# Substitutions in a minibinder for a thioesterase thiol ester dehydrase-isomerase

The target is a thioesterase thiol ester dehydrase-isomerase from Dikarya.

Target sequence: MTTQATAAAGSTSVYATHAHVQTHINHLLHASPVYGHFFANVSLHSASPGRVVVHLPIERCHLNSKGSLHGAVSATLVDFMGGLAIAAYDSRDHTGVSTDMHVSFLGGAKEGETLEVEGRVDRCGGTLAYTSVVVRKLDGEKGEGRGDVVSMGSHTKFVKQR

Starting binder sequence: GKFKPFDYTAKFKPDMSAAEKEREVEAVGKKLRAWAEEQKDLPPGQRLSEESIRSMLAEIRRALRENPKTPVDAKIKIN

Co-folded model of the target and the binder:
Amino acid sequence: MTTQATAAAGSTSVYATHAHVQTHINHLLHASPVYGHFFANVSLHSASPGRVVVHLPIERCHLNSKGSLHGAVSATLVDFMGGLAIAAYDSRDHTGVSTDMHVSFLGGAKEGETLEVEGRVDRCGGTLAYTSVVVRKLDGEKGEGRGDVVSMGSHTKFVKQR
Amino acid sequence: GKFKPFDYTAKFKPDMSAAEKEREVEAVGKKLRAWAEEQKDLPPGQRLSEESIRSMLAEIRRALRENPKTPVDAKIKIN
Repeated sequence: MTTQATAAAGSTSVYATHAHVQTHINHLLHASPVYGHFFANVSLHSASPGRVVVHLPIERCHLNSKGSLHGAVSATLVDFMGGLAIAAYDSRDHTGVSTDMHVSFLGGAKEGETLEVEGRVDRCGGTLAYTSVVVRKLDGEKGEGRGDVVSMGSHTKFVKQR
Repeated sequence: GKFKPFDYTAKFKPDMSAAEKEREVEAVGKKLRAWAEEQKDLPPGQRLSEESIRSMLAEIRRALRENPKTPVDAKIKIN
């Protein structure tokens, strides 16, 4: 639960981070044709303040001409997950605009495999939020967070509201 | 559309016993499971898994442990 300080007498309001991130995903998939096209079948696996893990089954729309995960999909995941991690950090609705992204491509993945994608807030100040993203193949034998890394990146957003 | 929002606030008073608080947490879980059953025909990304429900209940339990002497409003909103 992300705690928001309230001026209301005598109670502490806490919001379910998982529910907030799910709402944010639902909005993004509806509002953005890019996210809606690539991530229609994304599922939210876990969420806590500043950390989000999603699963994405690899389908034909995700593949390059060689039948492997397209690098643009990895880049879009770095883009997507940065905003989700910031939304999870303190349950904010608006996650700002991107200033920088970096993506490294370490390996491939094939249709029928499922990606496990983790986004984390590394630092979130009043003006800038710094996130990192790791894209792995989900591996039932190795367990959560232990699959081979397909890509990784960083994503910085300007979060100051005027 | 087929998607129905979930919007519920579970309210916990500090004078409730641990057993009373746990009964309210389980009641939230029951509401979430009923809502999830109503949404079972949606795409996977819009459906609420049992793991997601357990995660949200764990969040509420943590908030109760961290705020034992104040009222807690545990808000769950899925749009």

Every structure and binding effect described here is a computational prediction, not a measurement.

## 1. Positions 44, 59, 63 and 74

With P44->H, E59->I, A63->Q and A74->P introduced, the binder's predicted affinity falls steeply. In the parent sequence, E59 on the binder's second helix hydrogen-bonds to the backbone of target M1, T17 and H18, while A63 rests against target V14. Isoleucine cannot supply those bonds, and proline may distort the binder strand at position 74. The variant has no reliable bound model, so both explanations are inferences.

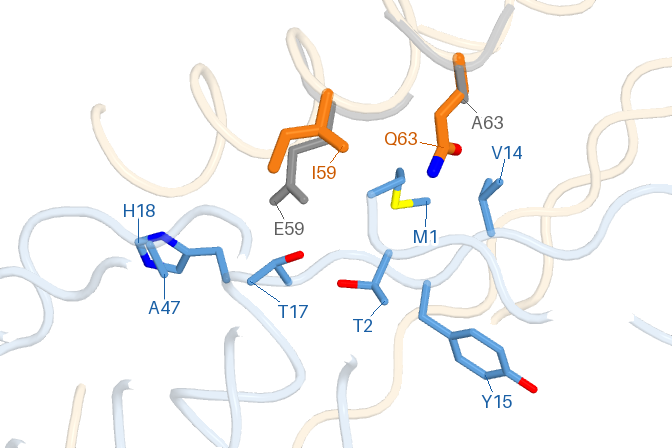
E59->I and A63->Q overlaid on the parent pose, with old side chains gray, new ones orange and target residues, including V14, T17 and H18, blue. In every panel, a dashed line is a polar contact in that particular model; only those that persist from model to model count as bonds in the text.

## 2. Positions 52, 60, 71 and 74

The S52->N, I60->N, P71->M, A74->P variant is compared with the parent sequence, and its predicted binding is judged far worse. Binder S52 originally hydrogen-bonds to target H18, and P71 lies against target G10 and S11. No convincing complex forms after the change. The recurring strand proline, which lacks a backbone amide hydrogen, is one suspect among several.

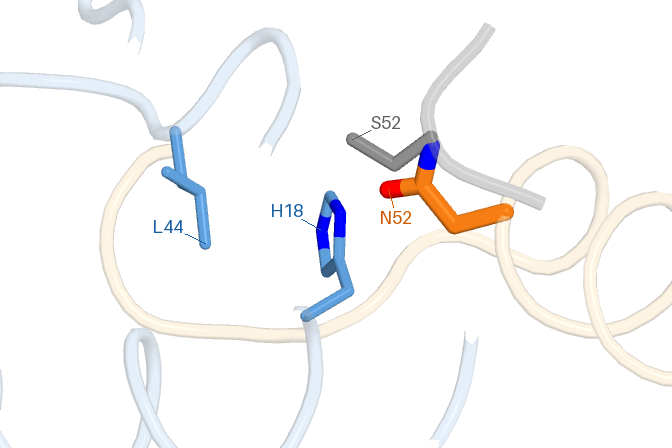
S52->N beside target H18 and L44.

## 3. Positions 59 and 70

Judged against the parent sequence, E59->Y with T70->S confers greatly diminished predicted binding. The variant's placement is uncertain. Since binder T70 only grazes target T12, the likelier cause is the loss of E59, whose carboxylate suits the exposed backbone amides where the target helix begins at T17.

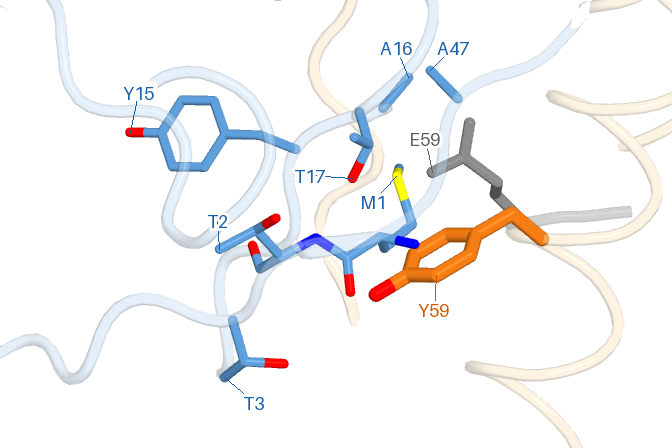
E59->Y overlaid on the parent pose near target M1, A16 and T17.

## 4. Positions 3, 44, 46 and 51

The interaction made by the F3->P, P44->A, Q46->M, E51->K variant gains predicted strength, and this becomes the parent sequence. Where binder loop residue Q46 only brushes the target, M46 lies against target N26, L29 and H30, a helical patch plausibly suited to a flexible nonpolar chain.

Binder P3 and A44 settle against target N26 and N41 respectively, and G45 gains a backbone hydrogen bond with target A40. Binder K51 contacts target H45 without the hydrogen bond E51 made. The credit belongs to the set.

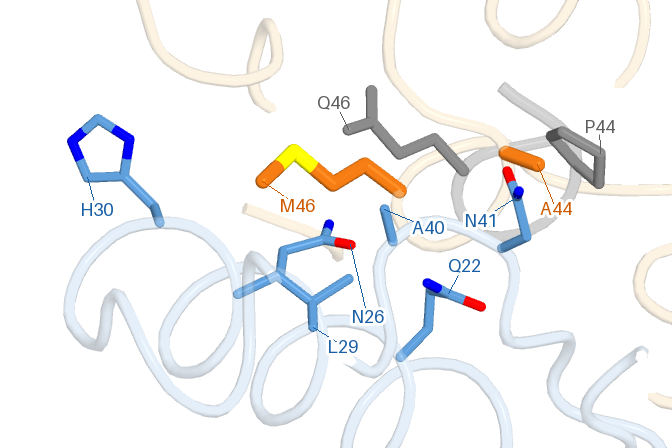
Q46->M and P44->A with target N26, L29, H30 and N41.

## 5. Positions 3, 15, 46 and 65

All told, the P3->F, D15->S, M46->Q, R65->K variant is predicted to bind much more weakly. Restoring binder F3 and Q46 gives up the close fit against target N26, L29 and H30, and the loop also loses its hold on target A40 and N41. Binder positions 15 and 65 make no lasting contact, which points to the reversions without separating them.

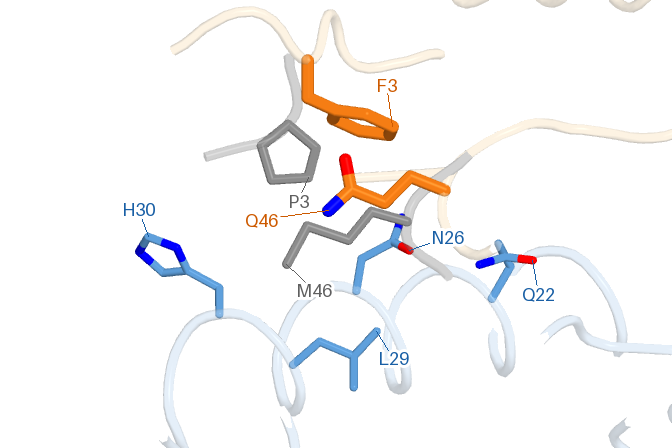
M46->Q and P3->F with target Q22, N26, L29 and H30.

## 6. Positions 1 and 78

With G1->A and I78->F introduced, computed affinity drops sharply. In the parent sequence, G1 scarcely reaches target H30, whereas strand residue I78 sits against target A19. An aromatic ring may be too bulky beside that helix, though there is no dependable model of the variant to confirm it.

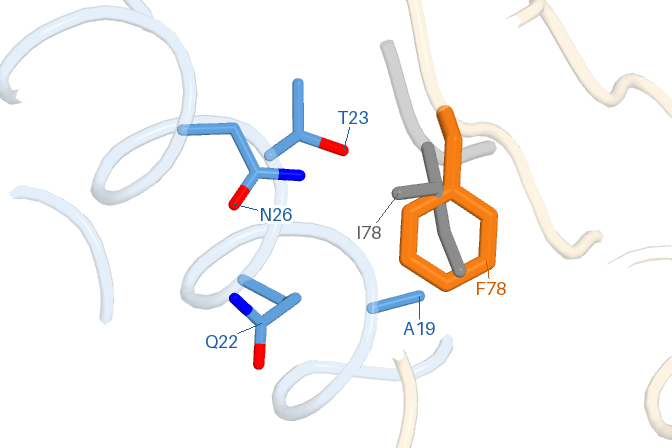
I78->F beside target A19, Q22, T23 and N26.

## 7. Positions 43, 72, 73 and 77

The P43->L, V72->E, D73->M, K77->V variant is weighed against the parent sequence, and its predicted binding is far worse. Binder D73 pairs with target T12 and V14, and K77 bonds to target T23, both using backbone atoms that the replacements also possess. These contacts do not explain why the variant finds no clear placement.

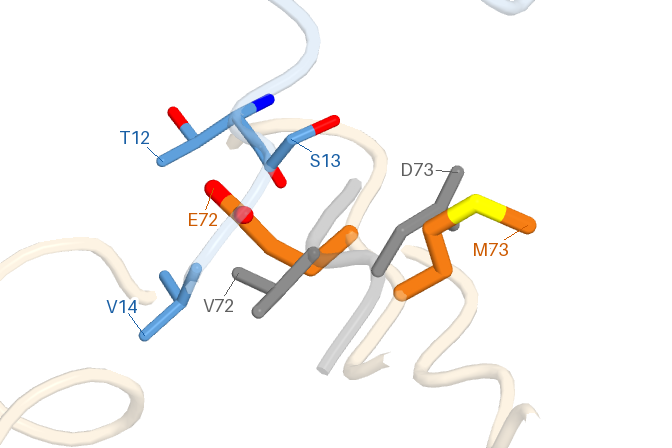
D73->M and V72->E overlaid on the parent pose along target T12, S13 and V14.

## 8. Positions 49 and 67

Relative to the parent sequence, S49->T with N67->R confers improved predicted binding, and both are carried forward. Binder loop residue R67 keeps the contact with target T12 and adds a hydrogen bond to target T3, although K75 loses its bond to target Y15. Arginine's longer reach is the probable benefit, since position 49 stays off the interface.

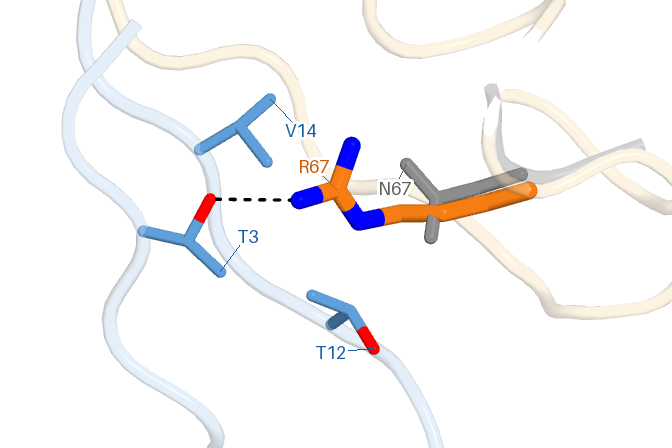
N67->R with target T3, T12 and V14.

## 9. Positions 44, 45, 59 and 76

The interaction made by the A44->P, G45->D, E59->M, I76->H variant loses much of its predicted strength. No trustworthy complex emerges. In the parent sequence, the G45 backbone bonds to target Q22, A40 and V42, a close approach that may leave no room for a side chain. Methionine also cannot reproduce the side-chain hydrogen bonds of binder E59.

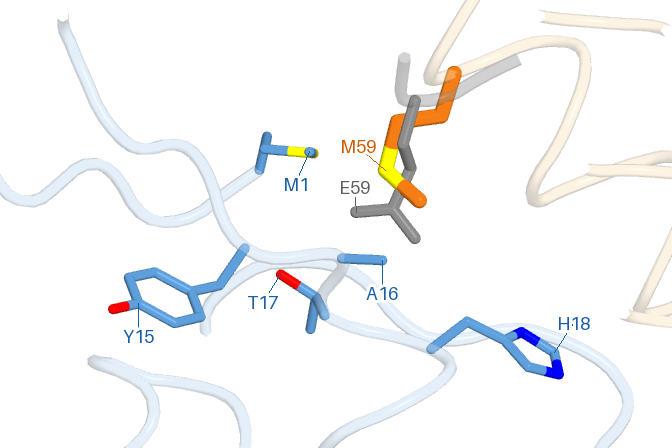
E59->M overlaid on the parent pose near target A16, T17 and H18.

## 10. Positions 15, 26, 34 and 35

Overall, the D15->S, E26->K, A34->E, W35->Y variant is predicted to bind more strongly, and it becomes the parent sequence. These residues lie in a binder loop and the first helix, with no persistent target contact before or after. The contacts leave the gain unexplained; an effect on the binder's own fold is possible.

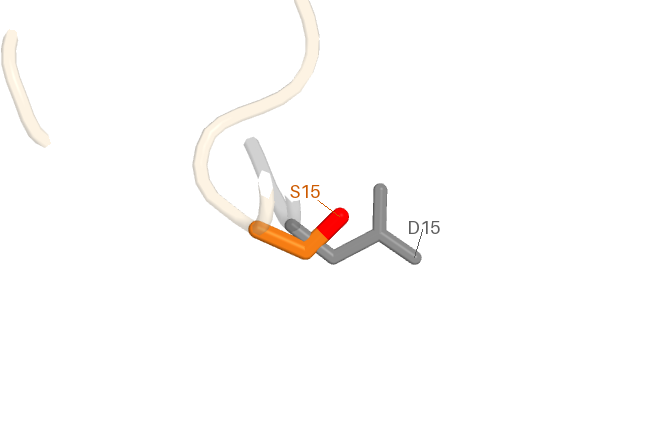
D15->S, with no target residue near enough to be drawn.

## 11. Positions 56 and 75

With M56->V and K75->A introduced, modelled affinity falls markedly. On the binder helix, V56 still meets target H18 but loses target A19. On the strand, A75 retains backbone pairing and contact with target Y15 but loses target S13. Binder L48 also slips from target Q22. Backbone pairing apparently needs the support of side-chain packing.

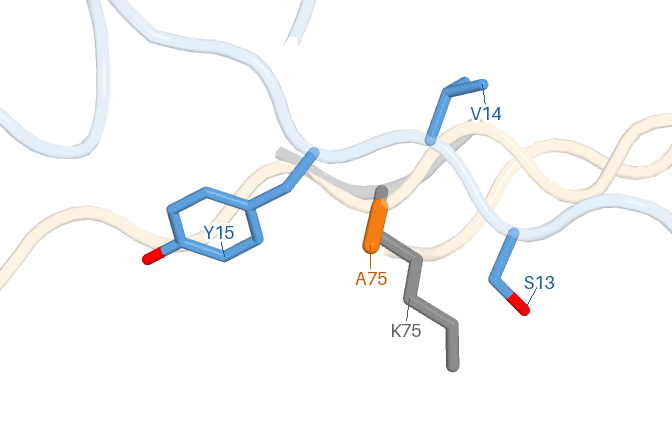
K75->A beside target S13, V14 and Y15.

## 12. Positions 46, 59, 60 and 63

The M46->Y, E59->Y, I60->Y, A63->V variant is set against the parent sequence, and its computed binding is judged far worse. Its bound arrangement is unresolved. Larger residues may crowd the places where binder M46 meets target L29 and A63 meets target V14, and the carboxylate that engages target T17 and H18 is again missing.

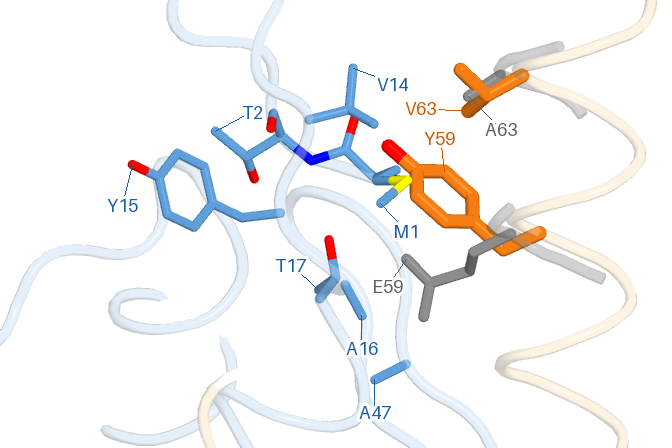
E59->Y and A63->V overlaid on the parent pose near target V14, A16 and T17.

## 13. Positions 44, 51, 67 and 74

Judged against the parent sequence, A44->M, K51->A, R67->E and A74->I confer diminished predicted binding. Binder M44 gains packing against target N41, as does I74 against target M1 and V14. However, A51 hardly reaches target H45, E67 gives up arginine's contacts with target T3, T12 and V14, and binder A63 parts from target V14. The losses appear to outweigh the gains.

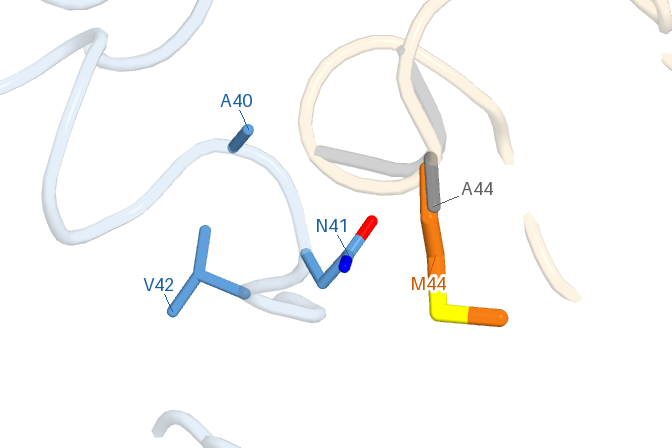
A44->M beside target A40, N41 and V42.

## 14. Positions 2, 43, 45 and 77

The interaction made by the K2->S, P43->F, G45->T, K77->I variant is predicted to weaken severely. The modelling yields no settled complex. Branched threonine may obstruct the approach of binder position 45 to target A40 and V42, and serine may be too short to replace binder K2 against target H30.

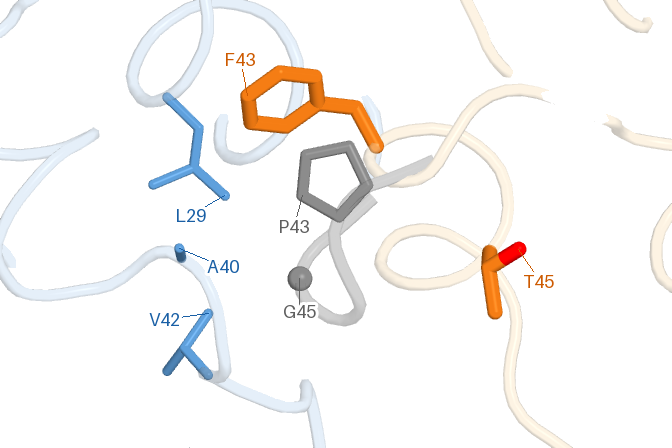
G45->T and P43->F overlaid on the parent pose near target L29, A40 and V42.

## 15. Positions 44, 46, 74 and 79

All told, the A44->S, M46->A, A74->K, N79->M variant is expected to bind far more weakly. Alanine is unlikely to span target N26, L29 and H30 as binder M46 does, and K74 would bring a charge near nonpolar target V14. The backbone bonds from binder N79 to target T23 and N26 could survive in principle, but the variant cannot be placed reliably.

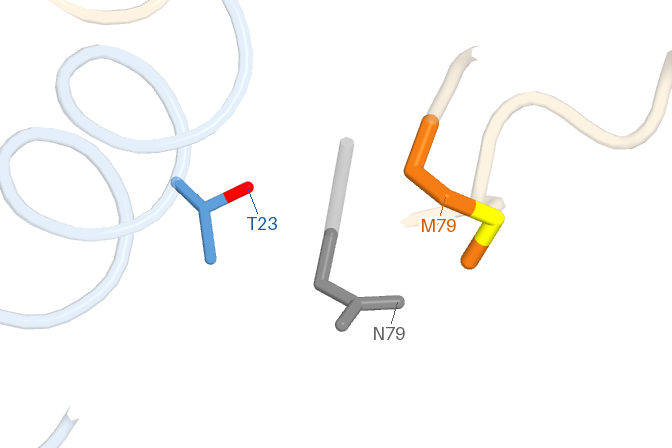
N79->M overlaid on the parent pose beside target T23.

## 16. Positions 2, 55, 71 and 75

With K2->L, S55->V, P71->V and K75->V introduced, predicted affinity holds roughly steady, and the parent sequence is retained. Binder L2 touches target N26 as well as H30, while V55 preserves the contact with target H18. Binder V71 largely withdraws from target S11 and T12, and V75 keeps target V14 and Y15 but loses target S13 and A16. The added packing may offset the frayed strand pairing.

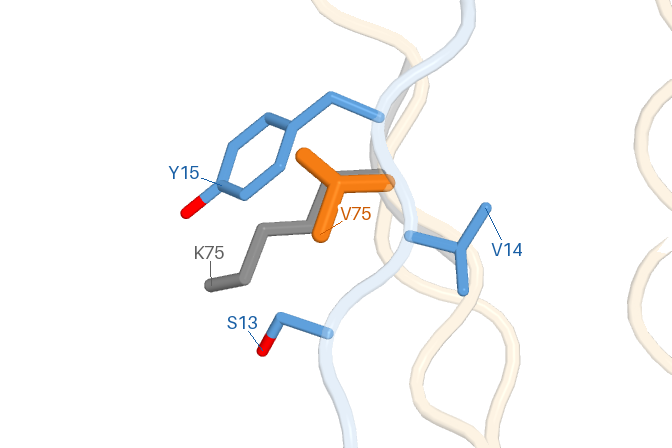
K75->V beside target S13, V14 and Y15.

## 17. Positions 51 and 74

The K51->R, A74->D variant is compared with the parent sequence, and its predicted binding is much worse. No credible bound structure results. Arginine preserves the charge of binder K51 but may fit differently against target H45. Aspartate, a poor strand former, would put a charge beside target V14 and seems the more disruptive substitution.

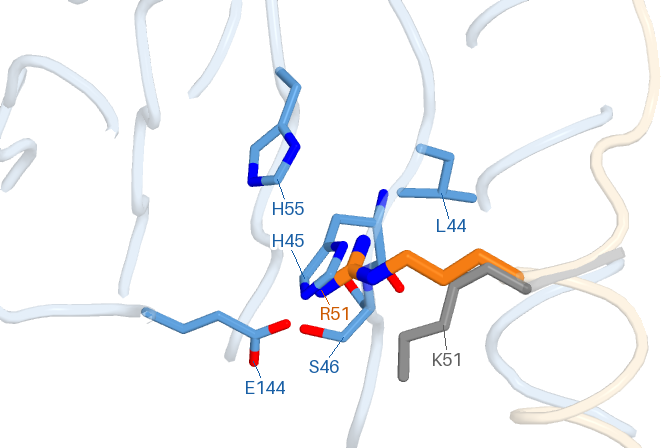
K51->R overlaid on the parent pose near target L44, H45 and S46.

## 18. Positions 55 and 67

Against the parent sequence, S55->T with R67->E confers diminished predicted binding. Binder T55 meets target H18 as serine does. Binder E67 still touches target T12 but loses the hydrogen bond to target T3 and the contact with target V14. Together with variants 8 and 13, this suggests a preference for arginine, although position 67 never changes alone.

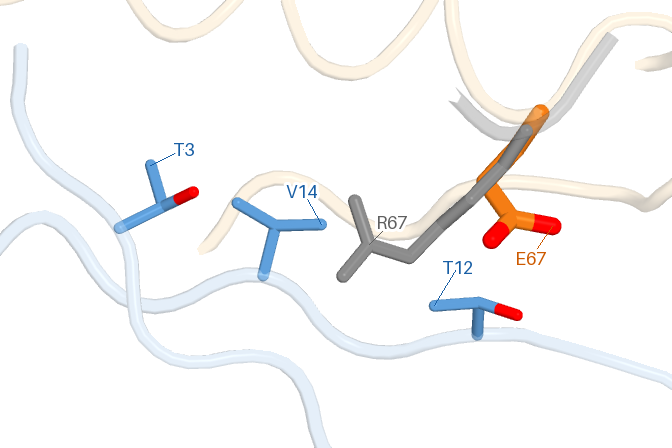
R67->E with target T3, T12 and V14.

## The resulting design

The best design is variant 10, with predicted binding far better than the start. It carries F3->P, P44->A, Q46->M and E51->K from variant 4, S49->T and N67->R from variant 8, and its own D15->S, E26->K, A34->E and W35->Y.

Final binder sequence: GKPKPFDYTAKFKPSMSAAEKEREVKAVGKKLREYAEEQKDLPAGMRLTEKSIRSMLAEIRRALRERPKTPVDAKIKIN

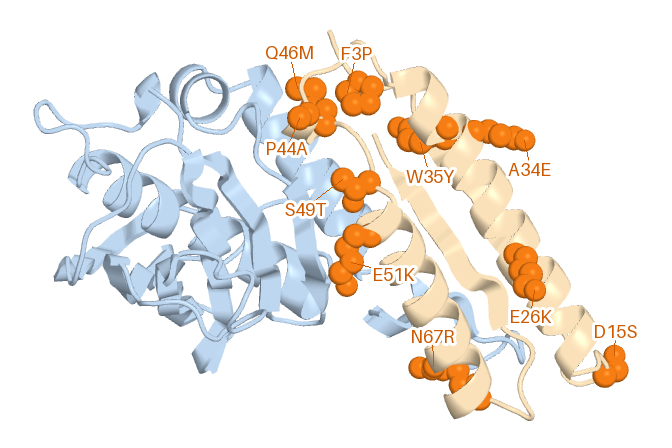
The final complex, with the target pale blue, the binder pale orange and side chains that differ from the start as orange spheres.

## What the predictions favor

The predictions favor a binder whose backbone, at positions 71, 73 and 75, pairs with the target from T12 to A16. A long hydrogen-bond donor at binder position 67 extends this hold to target T3. At the start of the target helix, the favored binder offers a carboxylate at 59, a small polar residue at 52 and nonpolar chains such as M56 and I78 against target A19.

Farther along, the models favor flexible, nonpolar binder M46 against target N26, L29 and H30, with P3 nearby and G45 allowing close backbone contact with target A40 and V42. Binder K51 covers target H45, and small A63 fits against target V14.

The changes to avoid are those that recur in variants predicted to be weaker: replacing binder E59, G45 or M46, reversing the charge at 67, and putting proline or a charged residue at 74. An aromatic ring at 78 and joint shortening of 56 and 75 also look unfavorable. Because every variant combines substitutions, each of these preferences remains an inference.